# A helical minibinder against a phasin domain-containing protein

The site on this target, a phasin domain-containing protein from Oceanospirillaceae, is a long helical surface on which aliphatic side chains, methionines and tyrosines lie among charged and polar groups. A binder has to cover the nonpolar stretches with side chains of suitable shape while leaving nearby charges paired or open to water. All structures and outcomes here are computed, so statements about binding describe modelled interfaces that no experiment has tested.

Target sequence: MNAVNNPFADFFKPELTQEVANLFKPMQTLAEVNTKTVETLVALQKAYVEELANASVEQFKTLCECKDPKSALDLQVQFYKSVEAKMTDTAEKSVAAMNVAKDAYVSTVEESGKKVTEMAEEAAKKVADLKVA

Starting binder, 68 residues: DEEEDEKMMSKAHQFAKILLAAGGDDGDDDTSTEIATFAVDQITNFILFRKRFRKMLKELEKLRDEEE

A model of the two together, with the target as the first chain:
Amino acid sequence: MNAVNNPFADFFKPELTQEVANLFKPMQTLAEVNTKTVETLVALQKAYVEELANASVEQFKTLCECKDPKSALDLQVQFYKSVEAKMTDTAEKSVAAMNVAKDAYVSTVEESGKKVTEMAEEAAKKVADLKVA
Amino acid sequence: DEEEDEKMMSKAHQFAKILLAAGGDDGDDDTSTEIATFAVDQITNFILFRKRFRKMLKELEKLRDEEE
Repeated sequence: MNAVNNPFADFFKPELTQEVANLFKPMQTLAEVNTKTVETLVALQKAYVEELANASVEQFKTLCECKDPKSALDLQVQFYKSVEAKMTDTAEKSVAAMNVAKDAYVSTVEESGKKVTEMAEEAAKKVADLKVA
Repeated sequence: DEEEDEKMMSKAHQFAKILLAAGGDDGDDDTSTEIATFAVDQITNFILFRKRFRKMLKELEKLRDEEE
């Protein structure tokens, strides 16, 4: 019996190296999900600030044209209601983006877990075949 | 609405929990923690600002009604 036939050599085959590389891809996918999520959340905040700034300028112009105190108060009430609606809309979109990211994370982790299980089962099969032979 | 605030906060915490669990083994733990904190802080700040804003709106409505 040749002592050179090392059963561990099968674990370093190119197929095994490729499967290890395939496990690395989910880590890159999760990093991409992180980057996309941050970009989306920052873009939502930026859009909100810009919309608020523009709405504030228009409100100021409208108030400068208003000569009746009751009408000015009505305009301010309507403006504050509009701002609150924009805040709520931005928060809802932010939570939706978080939920999309969560689903992508769960899906990626589940698929990676299946890959690891398949690799372990395949390795165990190879070891069992060596024992029989 | 208080129920809606709790739902938003729960979803933000679920996202943070998944992100921290998925990222915990690598040397990149700080990045996952930063993103999770950023997301939770955004929703927390939204809830606090909206409560303050609703108080100001109610005071403004009161002033408007007194002008009648």

The binder engages through two helices. Helix 1 lays M8, F15, I18 and L19 along the target from A91 to V106. Helix 2 begins beside target N34 and V38, crosses M87 and Y80, and ends near L73, with binder R54, E61 and R64 forming salt bridges along the way. Each candidate is compared with the parent, the best design up to that point, and changes always refer to binder residues.

## Along helix 2

The first candidate combines R50H and L57A, and the result is a large predicted loss. In the parent, R50 lies against target E84 and hydrogen-bonds to T88, while L57 covers target V77 and K81. The shorter replacements probably cannot reach as well, but the model finds no reliable placement for the binder, and neither change can be singled out.

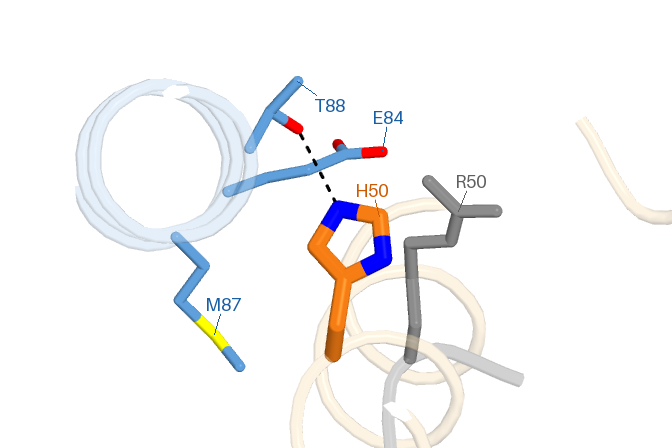
R50H beside target E84, M87 and T88, with the old side chain gray, the new one orange and target residues blue. The close-ups each come from a single predicted structure, whose polar contacts are dashed; only those that persist from model to model count as bonds in the text.

D26N with F49M leaves predicted binding about the same. N26, in the connecting loop, grazes target M27, and M49 settles against target M87, which the phenylalanine only brushed. Binder Q42 and R64 lose some packing, possibly offsetting this, and the parent stays.

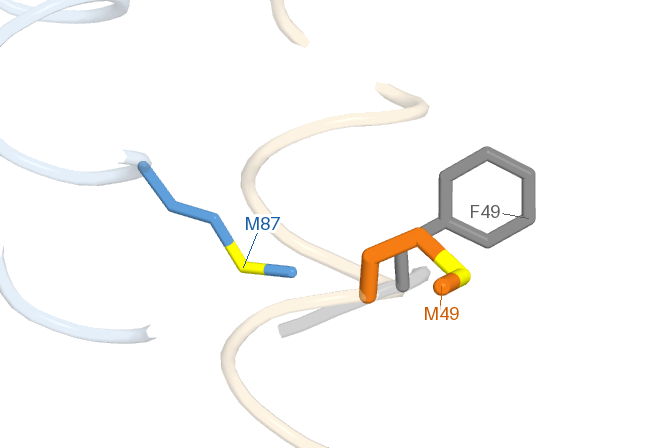
F49M next to target M87.

Pairing F49L with L60M gives a poorer predicted binder. L49 also reaches target M87, but M60 keeps only target Q76 and Y80, giving up V77. Binder R64 loses its packing against target D74 and V77 as well. Looser coverage at this end of helix 2 is a plausible cause, although the changes are not separated.

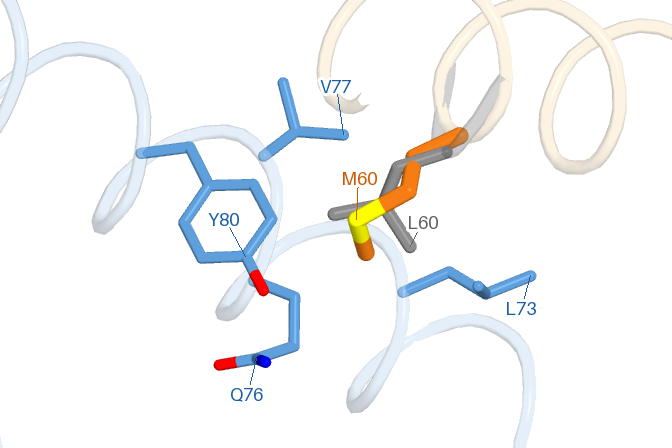
L60M among target L73, Q76, V77 and Y80.

F46L and F53V together are expected to enhance affinity. L46 trades target M87 and T88 for Y48 and T90 while retaining A91. V53 keeps target Y80, V83 and E84 and adds M87, which binder F49 and R50 now also contact. Smaller aliphatic groups may let the helix seat more closely than the two rings do. Both changes are carried forward.

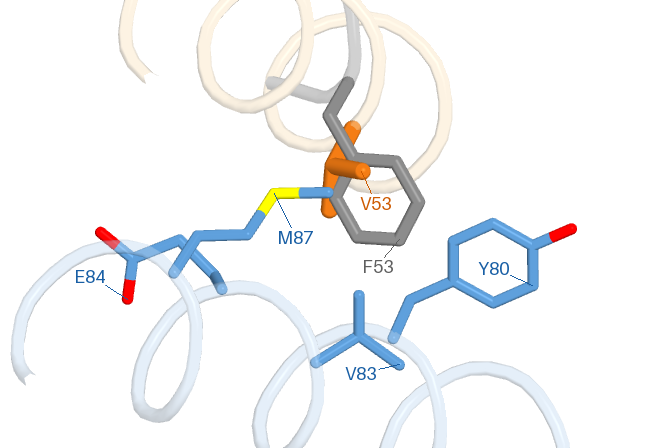
F53V with target Y80, V83, E84 and M87.

## Where the two helices meet the target

M8F alone brings a predicted gain and joins the parent. Near the start of helix 1, the ring retains the methionine's contacts with target A91 and V95 and extends to E92. Binder F15 also picks up target T37 and Y105, suggesting that a broad, rigid side chain here helps position the rest of the helix.

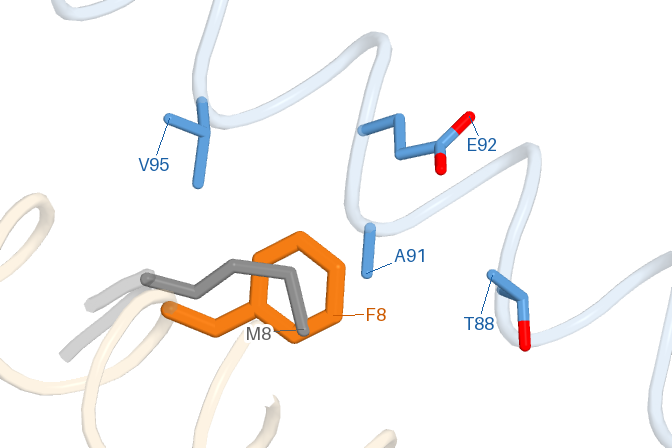
M8F near target T88, A91, E92 and V95.

With A12P and R54K, the design is far less likely to bind, by the model. The parent's A12 only skims target M98, whereas R54 forms a salt bridge with target E84. No dependable binding geometry emerges for the candidate. Lysine preserves the charge, so proline disrupting helix 1 is the likelier explanation, though an untested one.

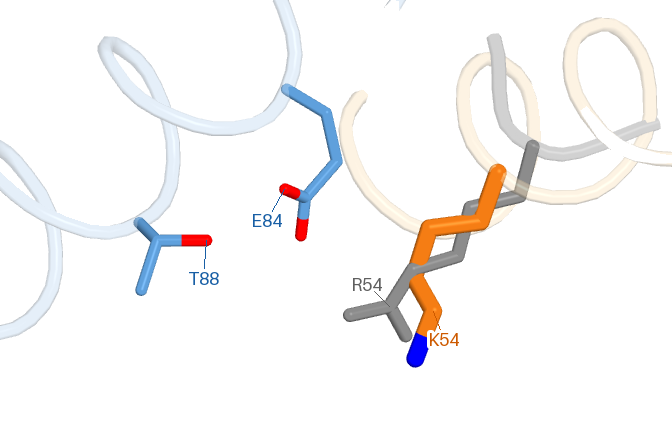
R54K beside target E84 and T88.

The predicted effect of Q42N plus E61A is negative. Both shorten helix 2 side chains. Q42 reaches target Q45, but N42 makes only glancing contact there and with L41 and S94. A61 loses the salt bridge to target K81 and most of the contact with V77. Either loss could account for the result.

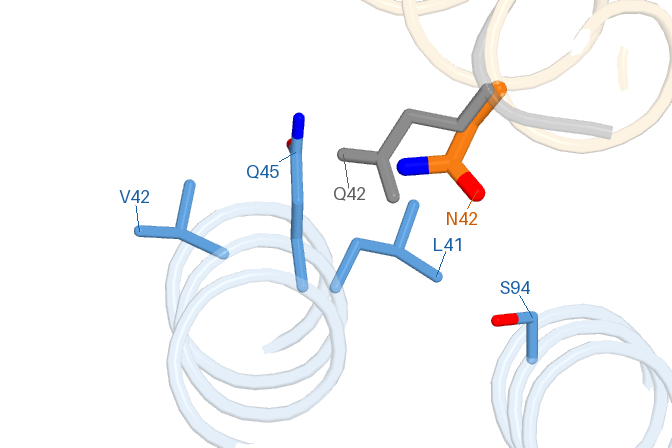
Q42N with target L41, V42, Q45 and S94.

L19V with I43V is roughly neutral in the prediction and is not retained. V19 still meets target Y105. V43 holds target M98 but releases A91 and V95, while binder Q42 gains packing and a backbone hydrogen bond at target L41, which may compensate.

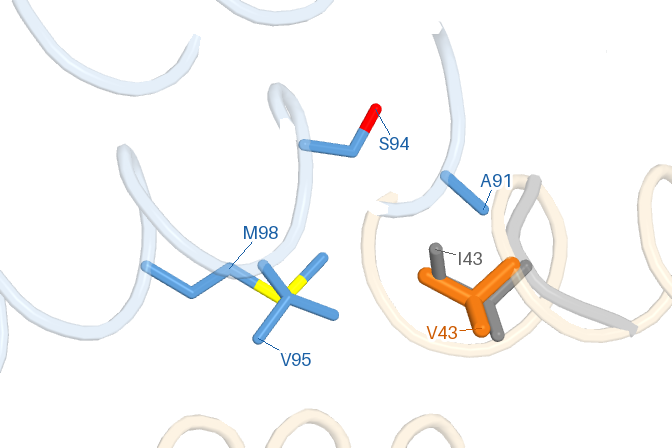
I43V among target A91, S94, V95 and M98.

I35L makes no appreciable difference to predicted affinity, so the parent stands. Early in helix 2, leucine keeps target N34 and V38 and adds T37. Binder S32 gains hydrogen bonds to target N34 and Y105, but binder F15 exchanges target T37 and Y105 for K102. Contact seems to be redistributed without net benefit.

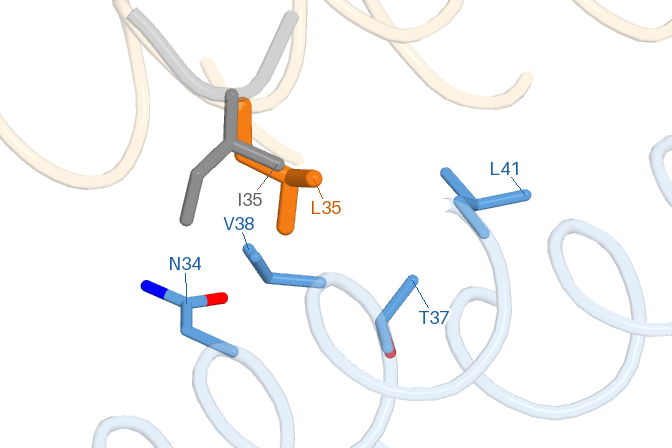
I35L beside target N34, T37, V38 and L41.

## The face of helix 1 and the end of helix 2

F15K is expected to reduce affinity sharply. The parent's ring spans target T37, M98, A101 and Y105, whereas lysine finds no lasting partner. The binder shifts, and its K11 and I18 lose target V95 and Y105, respectively. This largely nonpolar patch probably offers too little to repay stripping water from a charged amine.

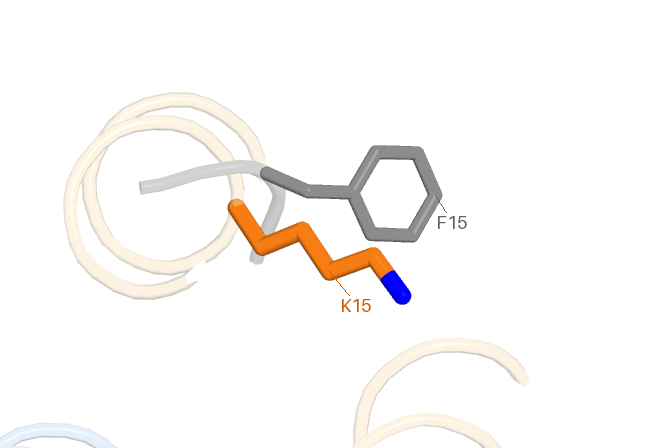
F15K, with the old binder superimposed on the new pose.

The candidate carrying L60H and L63V is a much poorer predicted binder. In the parent, L60 contacts target L73, Q76 and Y80, and L63 also rests on target L73. The model cannot place the new binder with confidence. A polar ring and a shorter side chain less suited to helices may together undermine this hydrophobic patch.

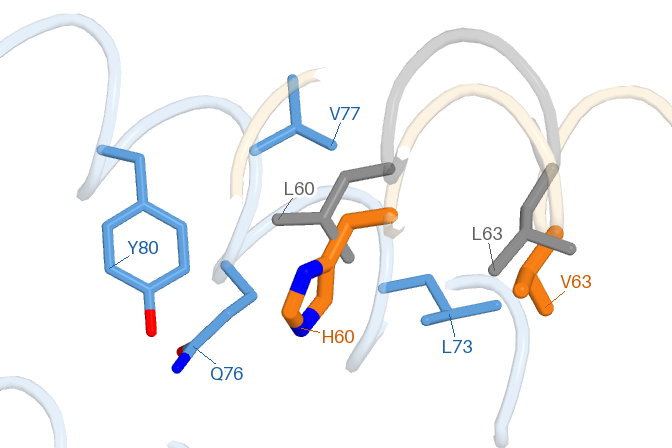
L60H and L63V near target L73, Q76, V77 and Y80.

E4H with F8R produces a large predicted loss. H4 removes a close approach of like charges between binder E4 and target E92, but R8 forfeits the ring's contacts with target A91, E92 and V95. Neither new residue engages steadily, the binder moves, and its F15 loses target T37 and A101. Lost nonpolar coverage plausibly outweighs any electrostatic relief.

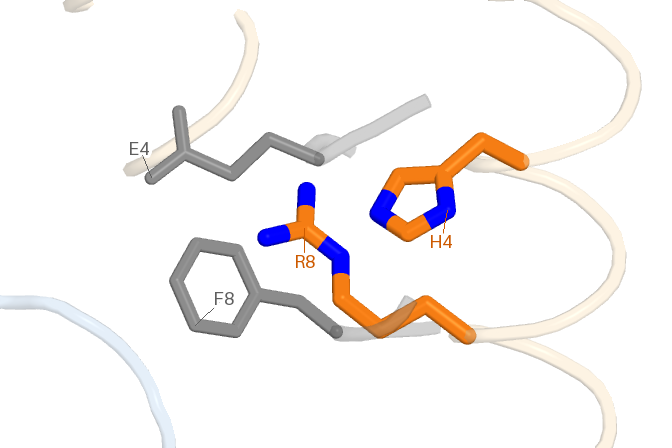
F8R and E4H, with the old binder overlaid on the new pose.

## The patches around target Y105 and Y80

For A22V with L57I, the predicted effect is positive, and both enter the parent. At the end of helix 1, V22 makes firm contact with target L30, which alanine only grazed. I57 retains target Y80 and K81 but leaves V77, while binder R64 and E67 gain packing against target D74 and K70, respectively. The benefit could come from either end of the interface.

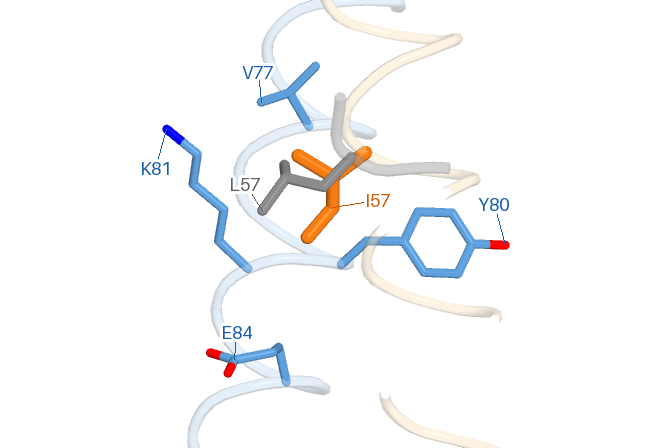
L57I with target V77, Y80, K81 and E84.

I18F makes the design less likely to bind, by the model. The ring keeps target K102 and Y105 and adds V106, yet binder F15 loses target T37 and Y105, and binder V22 loses target L30. The extra bulk appears to gain local contact at its neighbours' expense.

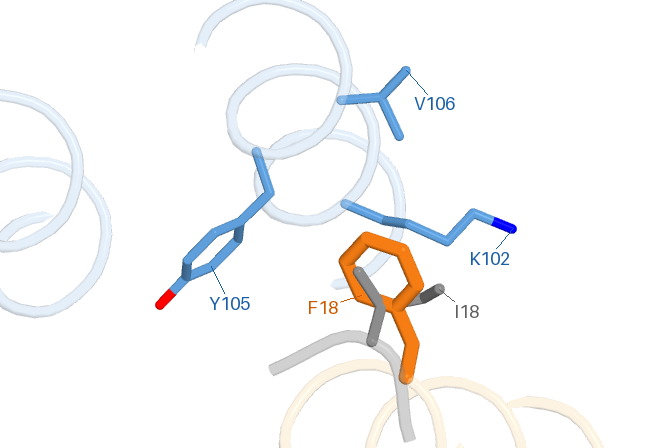
I18F beside target K102, Y105 and V106.

A large predicted loss follows from F15I and E67Q. I15 keeps target M98 but meets N99 and K102 in place of T37, A101 and Y105. Binder I18 and V22 also lose target Y105 and L30, respectively. Since Q67 in the tail still touches target K70, the missing ring is the more probable cause.

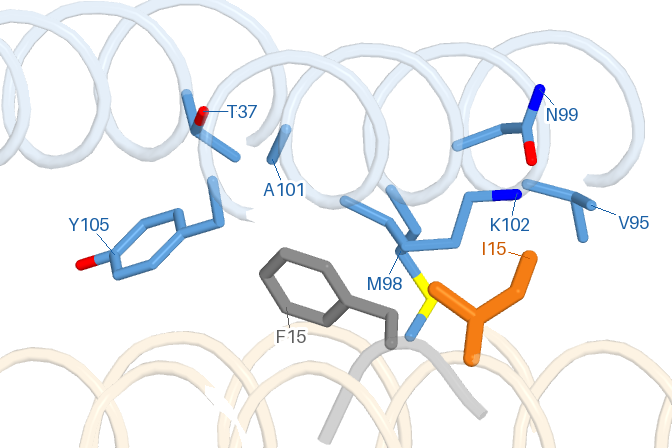
F15I among target T37, M98, N99, A101, K102 and Y105.

Combining I18F with D28I is expected to reduce affinity greatly. F18 again adds target V106, while binder F15, V22 and I43 lose target Y105, L30 and V95, respectively. The drop exceeds that of I18F alone, implicating D28I, but neither residue at this loop position steadily touches the target. The contacts leave its role unexplained; an altered loop conformation is one possibility.

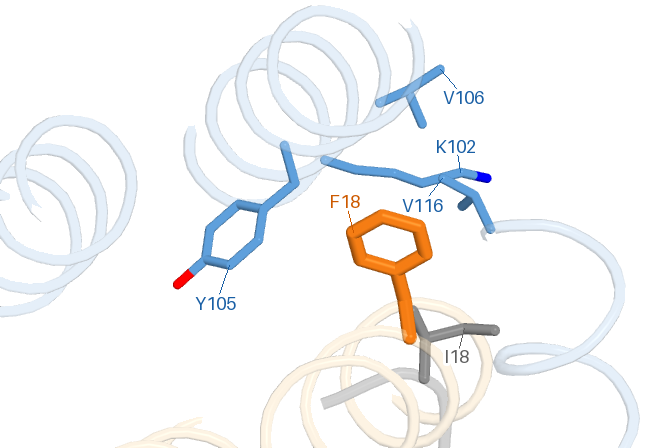
I18F with target K102, Y105, V106 and V116.

## The surface from target Y80 to M98

K11Q and M56I leave predicted affinity essentially level and are not adopted. Q11 lies against target V95 as lysine does, and I56 takes over the methionine's contact with target Y80. Binder V22 and L60 add target V109 and V77, respectively, without evident benefit. Both changed positions appear to tolerate substitutes that preserve their packing.

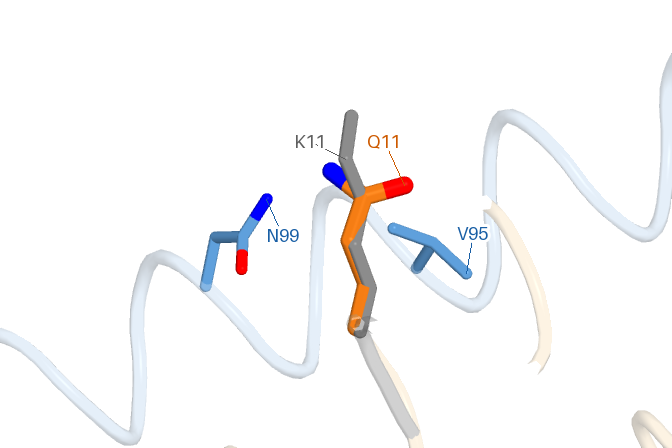
K11Q near target V95 and N99.

I43M yields neither a predicted gain nor a loss, and the parent is kept. Methionine retains target A91 but gives up V95 and M98. Binder A12 takes up contact with target M98 as binder A39 loses it, so the neighbouring helix may partly fill the gap.

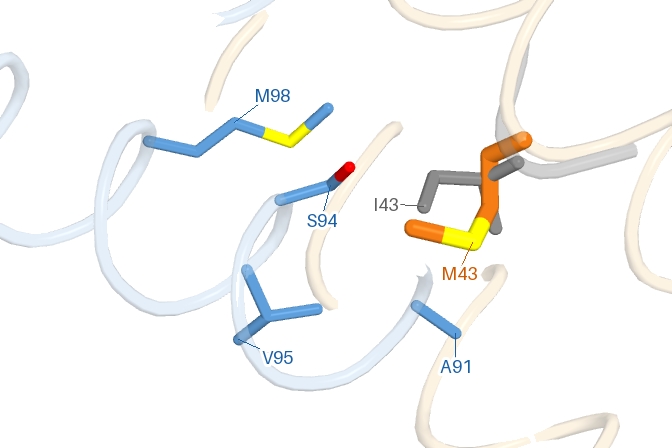
I43M beside target A91, S94, V95 and M98.

## The interface as a whole

The best design overall carries M8F, A22V, F46L, F53V and L57I. It is a far better predicted binder than the starting design, and its interface is modelled with confidence.

Final binder: DEEEDEKFMSKAHQFAKILLAVGGDDGDDDTSTEIATFAVDQITNLILFRKRVRKMIKELEKLRDEEE

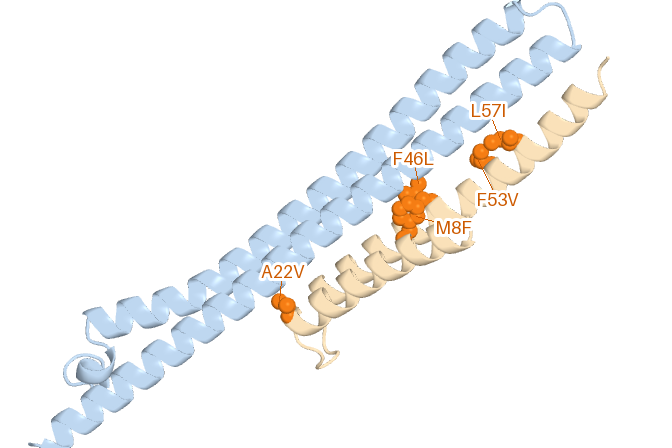
The final complex, with the target pale blue, the binder pale orange and side chains that differ from the start as orange spheres.

On helix 1, the predictions favor phenylalanine at position 8, over target A91 and V95, and at position 15, between target T37, M98, A101 and Y105. Isoleucine is preferred to phenylalanine at 18. On helix 2, they favor the aliphatic pair L46 and V53, which covers the target from Y80 to A91 and reaches Y48. Binder V22 against target L30 and binder I57 against target Y80 are likewise supported only as a pair.

The favored designs also keep leucines at 60 and 63, glutamine at 42, and long charged side chains that find partners: binder R50 with target T88, and binder R54, E61 and R64 with target E84, K81 and D74, respectively. Support for these comes from combined changes or from contacts alone. Binder positions 11, 19, 35, 43, 49 and 56 each accept a modest substitution with little predicted effect.

The predictions argue against replacing either helix 1 ring with a charged residue and against added bulk at 18. With less certainty about the individual cause, they also disfavor isoleucine at 15 or 28, proline within helix 1, histidine at 60, and trimming positions 57 or 61 to alanine.